# Substitutions in an antibody against a PemK/MazF toxin

The target is a type II toxin-antitoxin system PemK/MazF family toxin from Congzhengia: MNQIRTGDIFLVDFKADTSSNIIRGFRPAIVVKTSNNSPLIHLVPLSTSVRKKLNCFHIKITGYGLDKPSIALIEQICPMDKSKLGKKIGSISKKSELQHILNSVKHFFELDAA

The starting antibody Fv, numbered sequentially along each chain: VH: QVQLQQPGAELVKPGASVKLSCKASGYTLSDEYMNWVKQRPGQGLEWIGNIWPSDSWINYNERFKSKATLTVDTSSSTAYMQLSSLTSDDSAVYYCARDSEKYGAMSYWGQGTLVTVSA VL: EIVMTQAAPSVPVTPGESVSISCRSSKSLVTVFGINRLYWFLQRPGQSPQLLIYRASNRASGVPDRFSGSGSGTAFTLRISRVEAEDVGVYYCLQNLVDPDTFGAGTKLELK

In silico complex, binder last:
Amino acid sequence: MNQIRTGDIFLVDFKADTSSNIIRGFRPAIVVKTSNNSPLIHLVPLSTSVRKKLNCFHIKITGYGLDKPSIALIEQICPMDKSKLGKKIGSISKKSELQHILNSVKHFFELDAA
Amino acid sequence: QVQLQQPGAELVKPGASVKLSCKASGYTLSDEYMNWVKQRPGQGLEWIGNIWPSDSWINYNERFKSKATLTVDTSSSTAYMQLSSLTSDDSAVYYCARDSEKYGAMSYWGQGTLVTVSA
Amino acid sequence: EIVMTQAAPSVPVTPGESVSISCRSSKSLVTVFGINRLYWFLQRPGQSPQLLIYRASNRASGVPDRFSGSGSGTAFTLRISRVEAEDVGVYYCLQNLVDPDTFGAGTKLELK
Repeated sequence: MNQIRTGDIFLVDFKADTSSNIIRGFRPAIVVKTSNNSPLIHLVPLSTSVRKKLNCFHIKITGYGLDKPSIALIEQICPMDKSKLGKKIGSISKKSELQHILNSVKHFFELDAA
Repeated sequence: QVQLQQPGAELVKPGASVKLSCKASGYTLSDEYMNWVKQRPGQGLEWIGNIWPSDSWINYNERFKSKATLTVDTSSSTAYMQLSSLTSDDSAVYYCARDSEKYGAMSYWGQGTLVTVSA
Repeated sequence: EIVMTQAAPSVPVTPGESVSISCRSSKSLVTVFGINRLYWFLQRPGQSPQLLIYRASNRASGVPDRFSGSGSGTAFTLRISRVEAEDVGVYYCLQNLVDPDTFGAGTKLELK
């Protein structure tokens, strides 16, 4: 009965065996792609606000059930089985902000026509 | 100021069902979990489950999944919990409790409904 | 499921004393954001539970500063300095990091 929607924010345990450059640990993430036909979704993990780095693929997000101001790490987008989602903690209800995140995914993969 | 209004008591027969209400008032529109908590007389608190009002995303404690059904009527700002196949073990106070945006936890509690299951 | 353990079922106290109430979780409650999803509630006799401490160490609005929370990961403490008569009741810890939300069994604070 529960239905996952783009823009939903879940707590997720990102388990990685190695690599210091890939996000790890129990943290919130934004659903950016879901389908009723697949057990897979795509998530953008969130990190704490880091003021030292500027990157057009690091988008500040505040509110929507997040424990503190966060940064969406567009370049760390990854697939996840729906069964691995933890607690739903919020959803990006402001359409313009959700669209900004989705546009950043598009830009990251250099898919813009303009 | 968020206030949650619950009826004070329900007297029900074994085997029946009861639908408990929790009406929210003084509430600005925000999407937060409404939780339900059981407390038997002289006992501790037991989380039953919660519901996200805007899309009815529901989480159940597995112990209560066949006992409780959570719903919400957003037009009346009322959450409901139906308890089925009542037994004496279901005699308890049932609280509704809403998460606050600021604290991320059950900050607004109803006064509880005492359910008594008696033949 | 995360088990929350409050080892002491009751703690007798003389008004004016300071006390500590312990809570342990079977699994770490901290995310990489450094936020422990651990909460303390007080249920006074005949009343609904009241939130005292959120995210392990922050006082909710209106809670006196004699209440403080500490700890991280799996071990947490609620400290009450200069206990007053109104502090009598049952103290519960709660985690809401992982479903189902789970409470400790409670620690009753009683005046001697």

All structures and outcomes here come from computer prediction, not laboratory measurement.

## Threonine in place of light-chain Phe33

With the starting design as the template, what does threonine do here? It is predicted to be very harmful. In CDR-L1, Phe33 rests against the target's Pro28, Leu46, Ser47 and Thr48. The variant cannot be placed reliably on the target, perhaps because threonine is too short to fill this site.

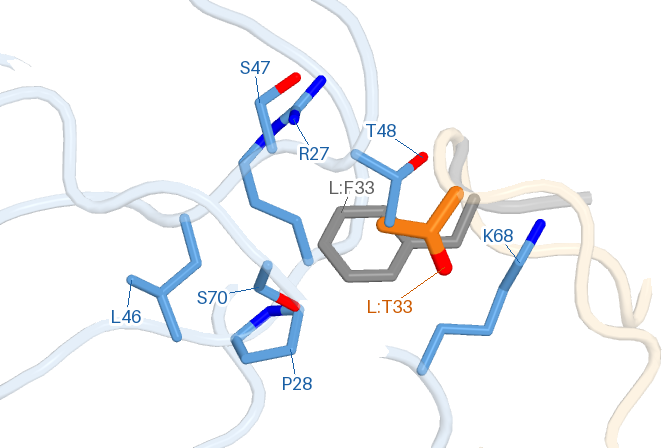
Threonine (orange) in place of light-chain Phe33 (gray), near target Pro28, Leu46 and Thr48 (blue). These views use one predicted model apiece and draw its polar contacts as dashes; a bond that most other predictions lack is treated as absent in the text.

## Asparagine in place of light-chain Asp99

How does this CDR-L3 variant fare? It outperforms in silico and becomes the template. Asp99 forms a salt bridge with the target's Lys87, which neutral asparagine only grazes. Light-chain Asn96 gains a backbone hydrogen bond to Lys87, possibly compensating, although heavy-chain Asp55 loses its salt bridge to target Arg5.

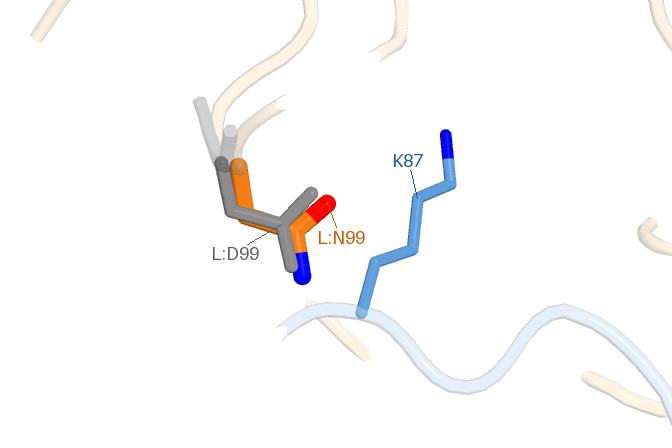
Asparagine in place of light-chain Asp99, beside target Lys87.

## Leucine in place of light-chain Val32

What does one extra carbon do? The substitution is predicted to be severely harmful. Val32 lies against the target's Gly25 and Arg27 and hydrogen-bonds to target Phe26, backbone to backbone. Leucine leaves the binding arrangement uncertain, suggesting little spare room where the backbones meet.

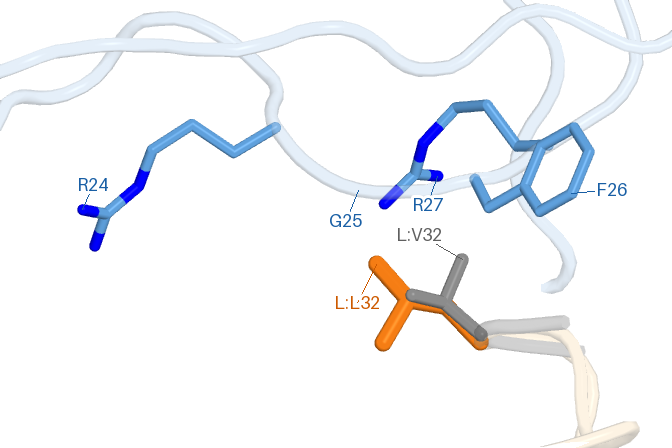
Leucine in place of light-chain Val32, with target Gly25, Phe26 and Arg27.

## Methionine in place of light-chain Phe33

How does a flexible side chain compare with the ring? Methionine outperforms in silico and joins the template. It keeps the contacts with target Pro28, Leu46, Ser47 and Thr48 and adds Arg27, giving up Ser70 and a backbone hydrogen bond to Lys68. Taken with threonine, this suggests that the site needs hydrophobic reach rather than aromaticity.

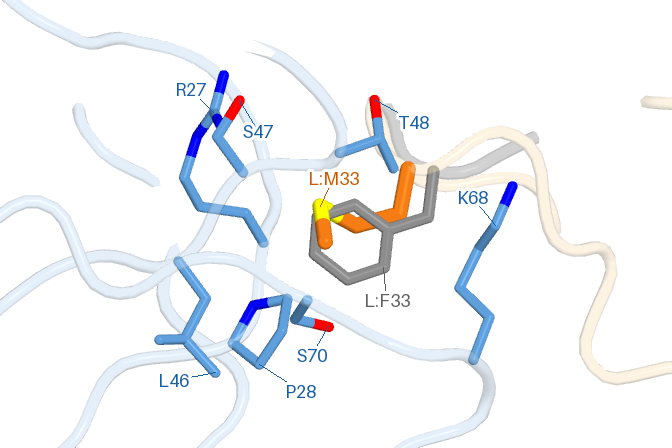
Methionine in place of light-chain Phe33, with target Arg27, Pro28 and Leu46.

## Phenylalanine in place of heavy-chain Tyr33

What follows from removing this CDR-H1 hydroxyl? The variant underperforms in silico. Both rings lie against the target's Lys88, but only tyrosine hydrogen-bonds to its backbone, which probably explains the difference. Heavy-chain Trp52 also loses contact with target Ile89.

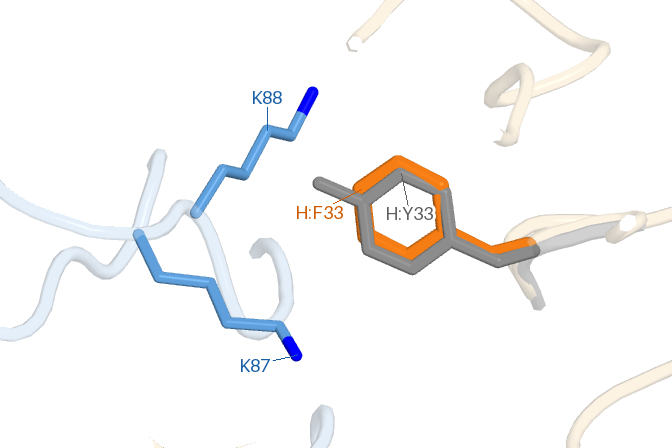
Phenylalanine in place of heavy-chain Tyr33, near target Lys87 and Lys88.

## Aspartate in place of light-chain Thr31

What does a negative charge do here? It is predicted to be very harmful. Thr31 touches the target's Phe26, whereas the variant yields no dependable model of the complex. A carboxylate may be costly to bury against that nonpolar ring.

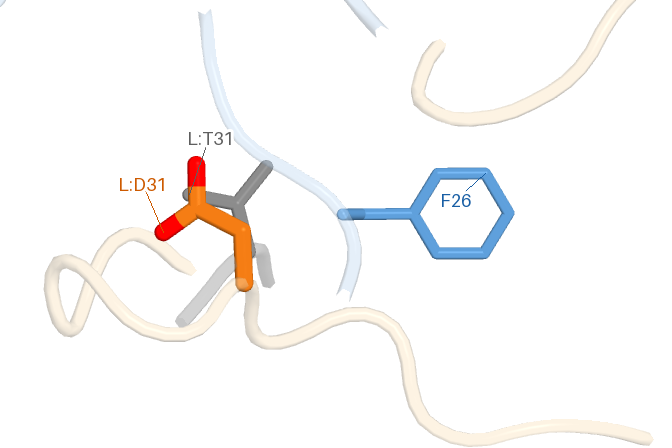
Aspartate in place of light-chain Thr31, beside target Phe26.

## Asparagine in place of light-chain Asp101

What happens when this aspartate is neutralized too? The variant underperforms badly in silico. The salt bridge to target Lys87 dwindles to a faint contact, and light-chain Thr31 and Met33 lose touch with target Phe26 and Arg27, respectively. With Asp99 already replaced, Lys87 probably needs this remaining acidic partner.

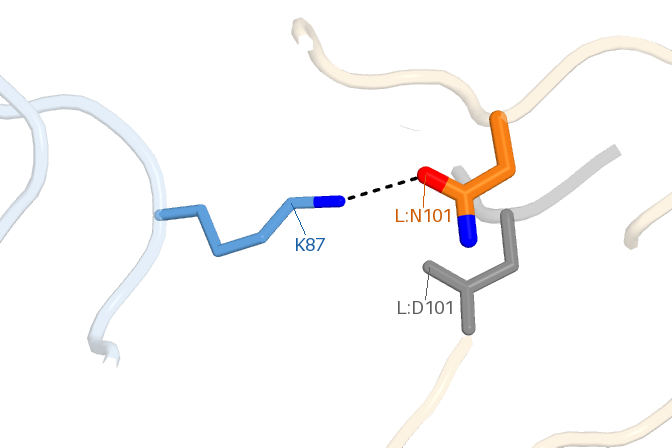
Asparagine in place of light-chain Asp101, beside target Lys87.

## Arginine in place of light-chain Leu97

How does a long, basic side chain fare? It is predicted to be strongly harmful. Both residues contact the target's Phe26, and the small shifts elsewhere do not explain the drop. Positive charge may suit this nonpolar spot poorly.

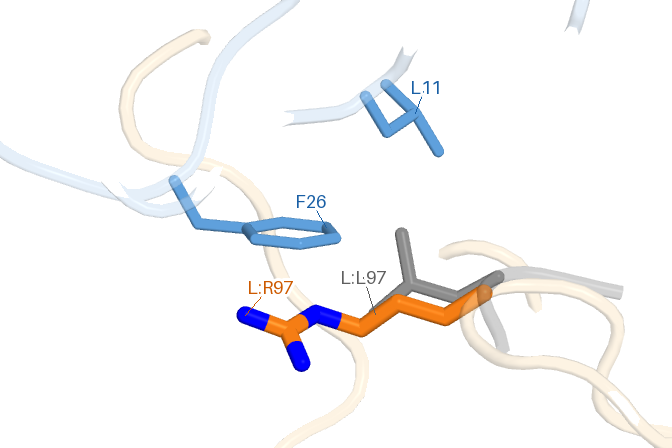
Arginine in place of light-chain Leu97, near target Leu11 and Phe26.

## Tyrosine in place of light-chain Asn99

What does an aromatic ring do here? This variant underperforms by a wide margin in silico. Asn99 only brushes the target's Lys87, yet tyrosine leaves no trustworthy placement of the antibody. Its bulk may be hard to accommodate.

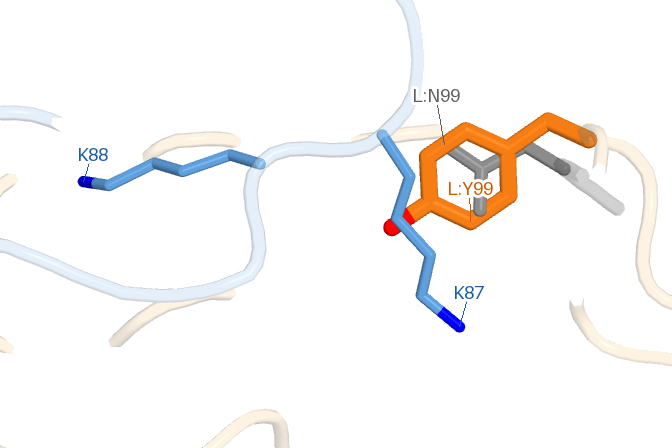
Tyrosine in place of light-chain Asn99, near target Lys87 and Lys88.

## Light-chain serine in place of Ile35, lysine in place of Arg37, tyrosine in place of Leu97 and serine in place of Asn99

How do these substitutions fare together? The combination is predicted to be very harmful. Ser35 gains a hydrogen bond to target Asp67 but loses contact with Lys68. Lys37 keeps the salt bridge to Asp67, Tyr97 still meets target Phe26, and Ser99 still grazes target Lys87. These modest changes do not explain the outcome, and no single substitution can be blamed.

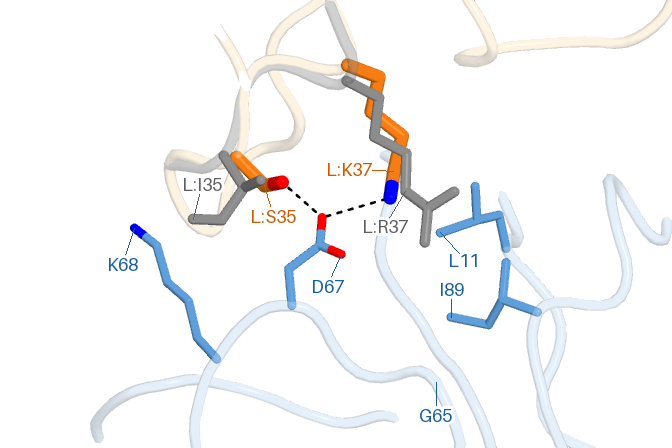
Light-chain lysine in place of Arg37 and serine in place of Ile35, near target Asp67 and Lys68.

## Asparagine in place of light-chain Ile35

How does an amide compare with isoleucine? It underperforms in silico. Asparagine still contacts the target's Asp67 and Lys68 but adds no hydrogen bond, so it may bury polar atoms without compensation. Light-chain Met33 also loses target Arg27, and heavy-chain Trp52 loses target Lys88.

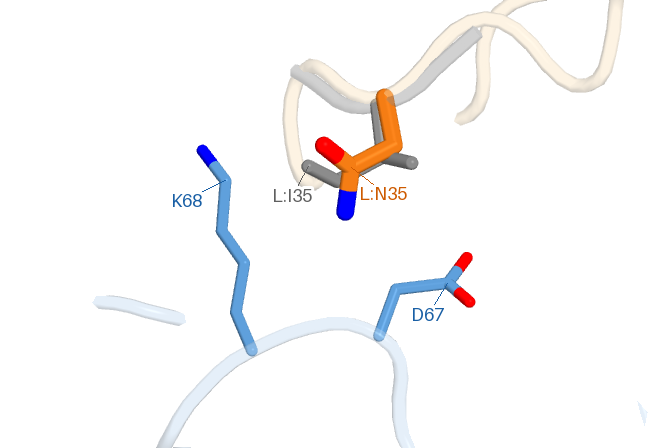
Asparagine in place of light-chain Ile35, with target Asp67 and Lys68.

## Glutamine in place of heavy-chain Trp57

What does a polar side chain do at this CDR-H2 position? It is predicted to be highly harmful. Tryptophan covers the target's Asn2, Gln3, Ile4, Phe10 and Lys88. Glutamine instead hydrogen-bonds to target Asp8 and the Gln3 backbone, which apparently cannot make up for that broad packing.

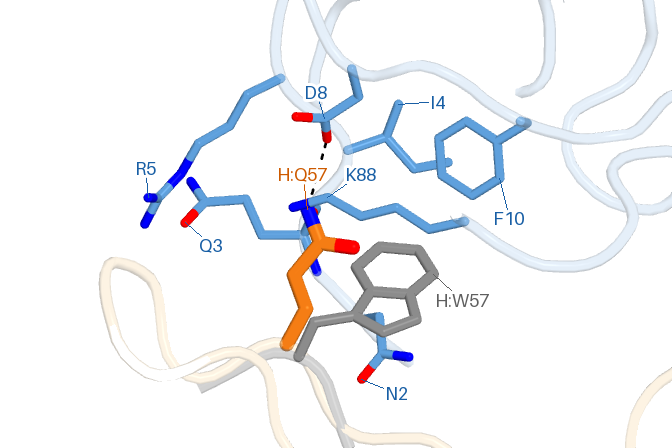
Glutamine in place of heavy-chain Trp57, with target Gln3, Asp8 and Phe10.

## Heavy-chain arginine in place of Glu32 and glycine in place of Ser54, with light-chain threonine in place of Ile35 and alanine in place of Asn96

What is their joint effect? Together they are predicted to be helpful, and all enter the template. Thr35, branched like isoleucine, keeps the contacts with target Asp67 and Lys68 and adds a hydrogen bond to Asp67. Ala96 retains the backbone hydrogen bond to target Lys87. Arg32 brushes target Tyr64 and Gly65, where glutamate had no lasting contact, and position 54 has none before or after. Light-chain Arg37 gains packing against target Asp67 and Ile89, and Leu97 against target Leu11. The credit cannot be assigned to any one substitution.

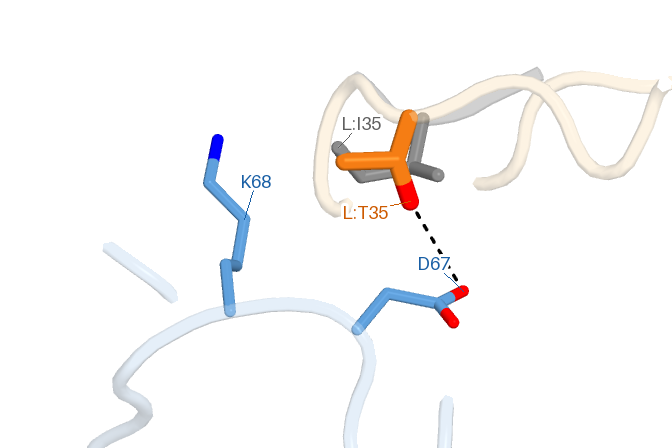
Threonine in place of light-chain Ile35, with target Asp67 and Lys68.

## Phenylalanine in place of heavy-chain Trp57

How does a smaller ring fare? It is predicted to be harmless, with no clear gain, so the template keeps tryptophan. Phenylalanine loses the target's Gln3 and Ile4 but still covers Asn2, Phe10 and Lys88. Given glutamine's result, aromatic packing on these three seems to matter most.

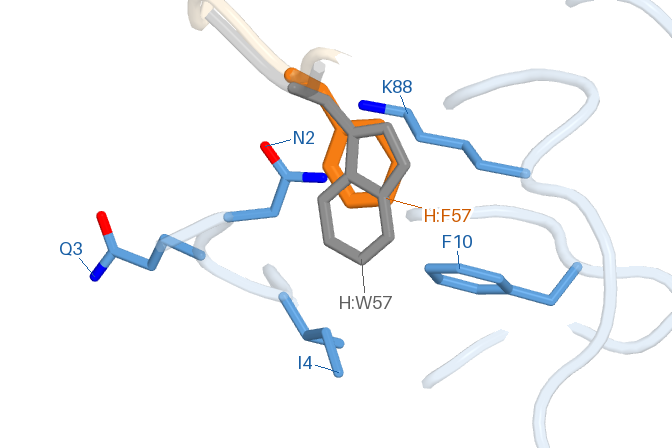
Phenylalanine in place of heavy-chain Trp57, with target Asn2, Phe10 and Lys88.

## The resulting design

The best design carries heavy-chain Arg32 and Gly54 and light-chain Met33, Thr35, Ala96 and Asn99. It far outperforms the start in silico, and its interface is modelled with confidence.

Its sequence: VH: QVQLQQPGAELVKPGASVKLSCKASGYTLSDRYMNWVKQRPGQGLEWIGNIWPGDSWINYNERFKSKATLTVDTSSSTAYMQLSSLTSDDSAVYYCARDSEKYGAMSYWGQGTLVTVSA VL: EIVMTQAAPSVPVTPGESVSISCRSSKSLVTVMGTNRLYWFLQRPGQSPQLLIYRASNRASGVPDRFSGSGSGTAFTLRISRVEAEDVGVYYCLQALVNPDTFGAGTKLELK

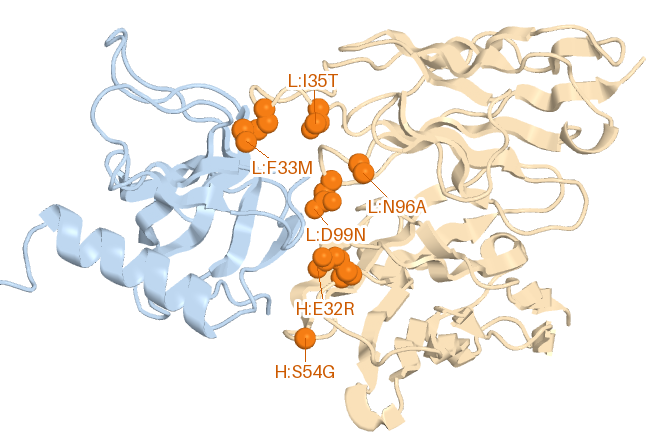
The final complex, with the target pale blue, the antibody pale orange and the substituted side chains as orange spheres.

## What this target wants

On the light chain, the predictions favor compact valine at 32 against the target's Phe26 backbone, and a long hydrophobic side chain, preferably methionine, at 33 against target Pro28 and Leu46. They favor uncharged Thr31 and Leu97 beside target Phe26, and acidic Asp101 with small, neutral Asn99 at target Lys87. Target Asp67 pairs with light-chain Arg37 and Arg55 and with Thr35, whose benefit is seen only in combination.

On the heavy chain, they favor Tyr33, whose hydroxyl reaches the target's Lys88 backbone, and an aromatic ring at 57 over target Phe10.

They disfavor charge at light-chain 31 or 97, added bulk at 32 or 99, a short side chain at 33, asparagine at 35 or 101, and trading heavy-chain aromatic packing for hydrogen bonds.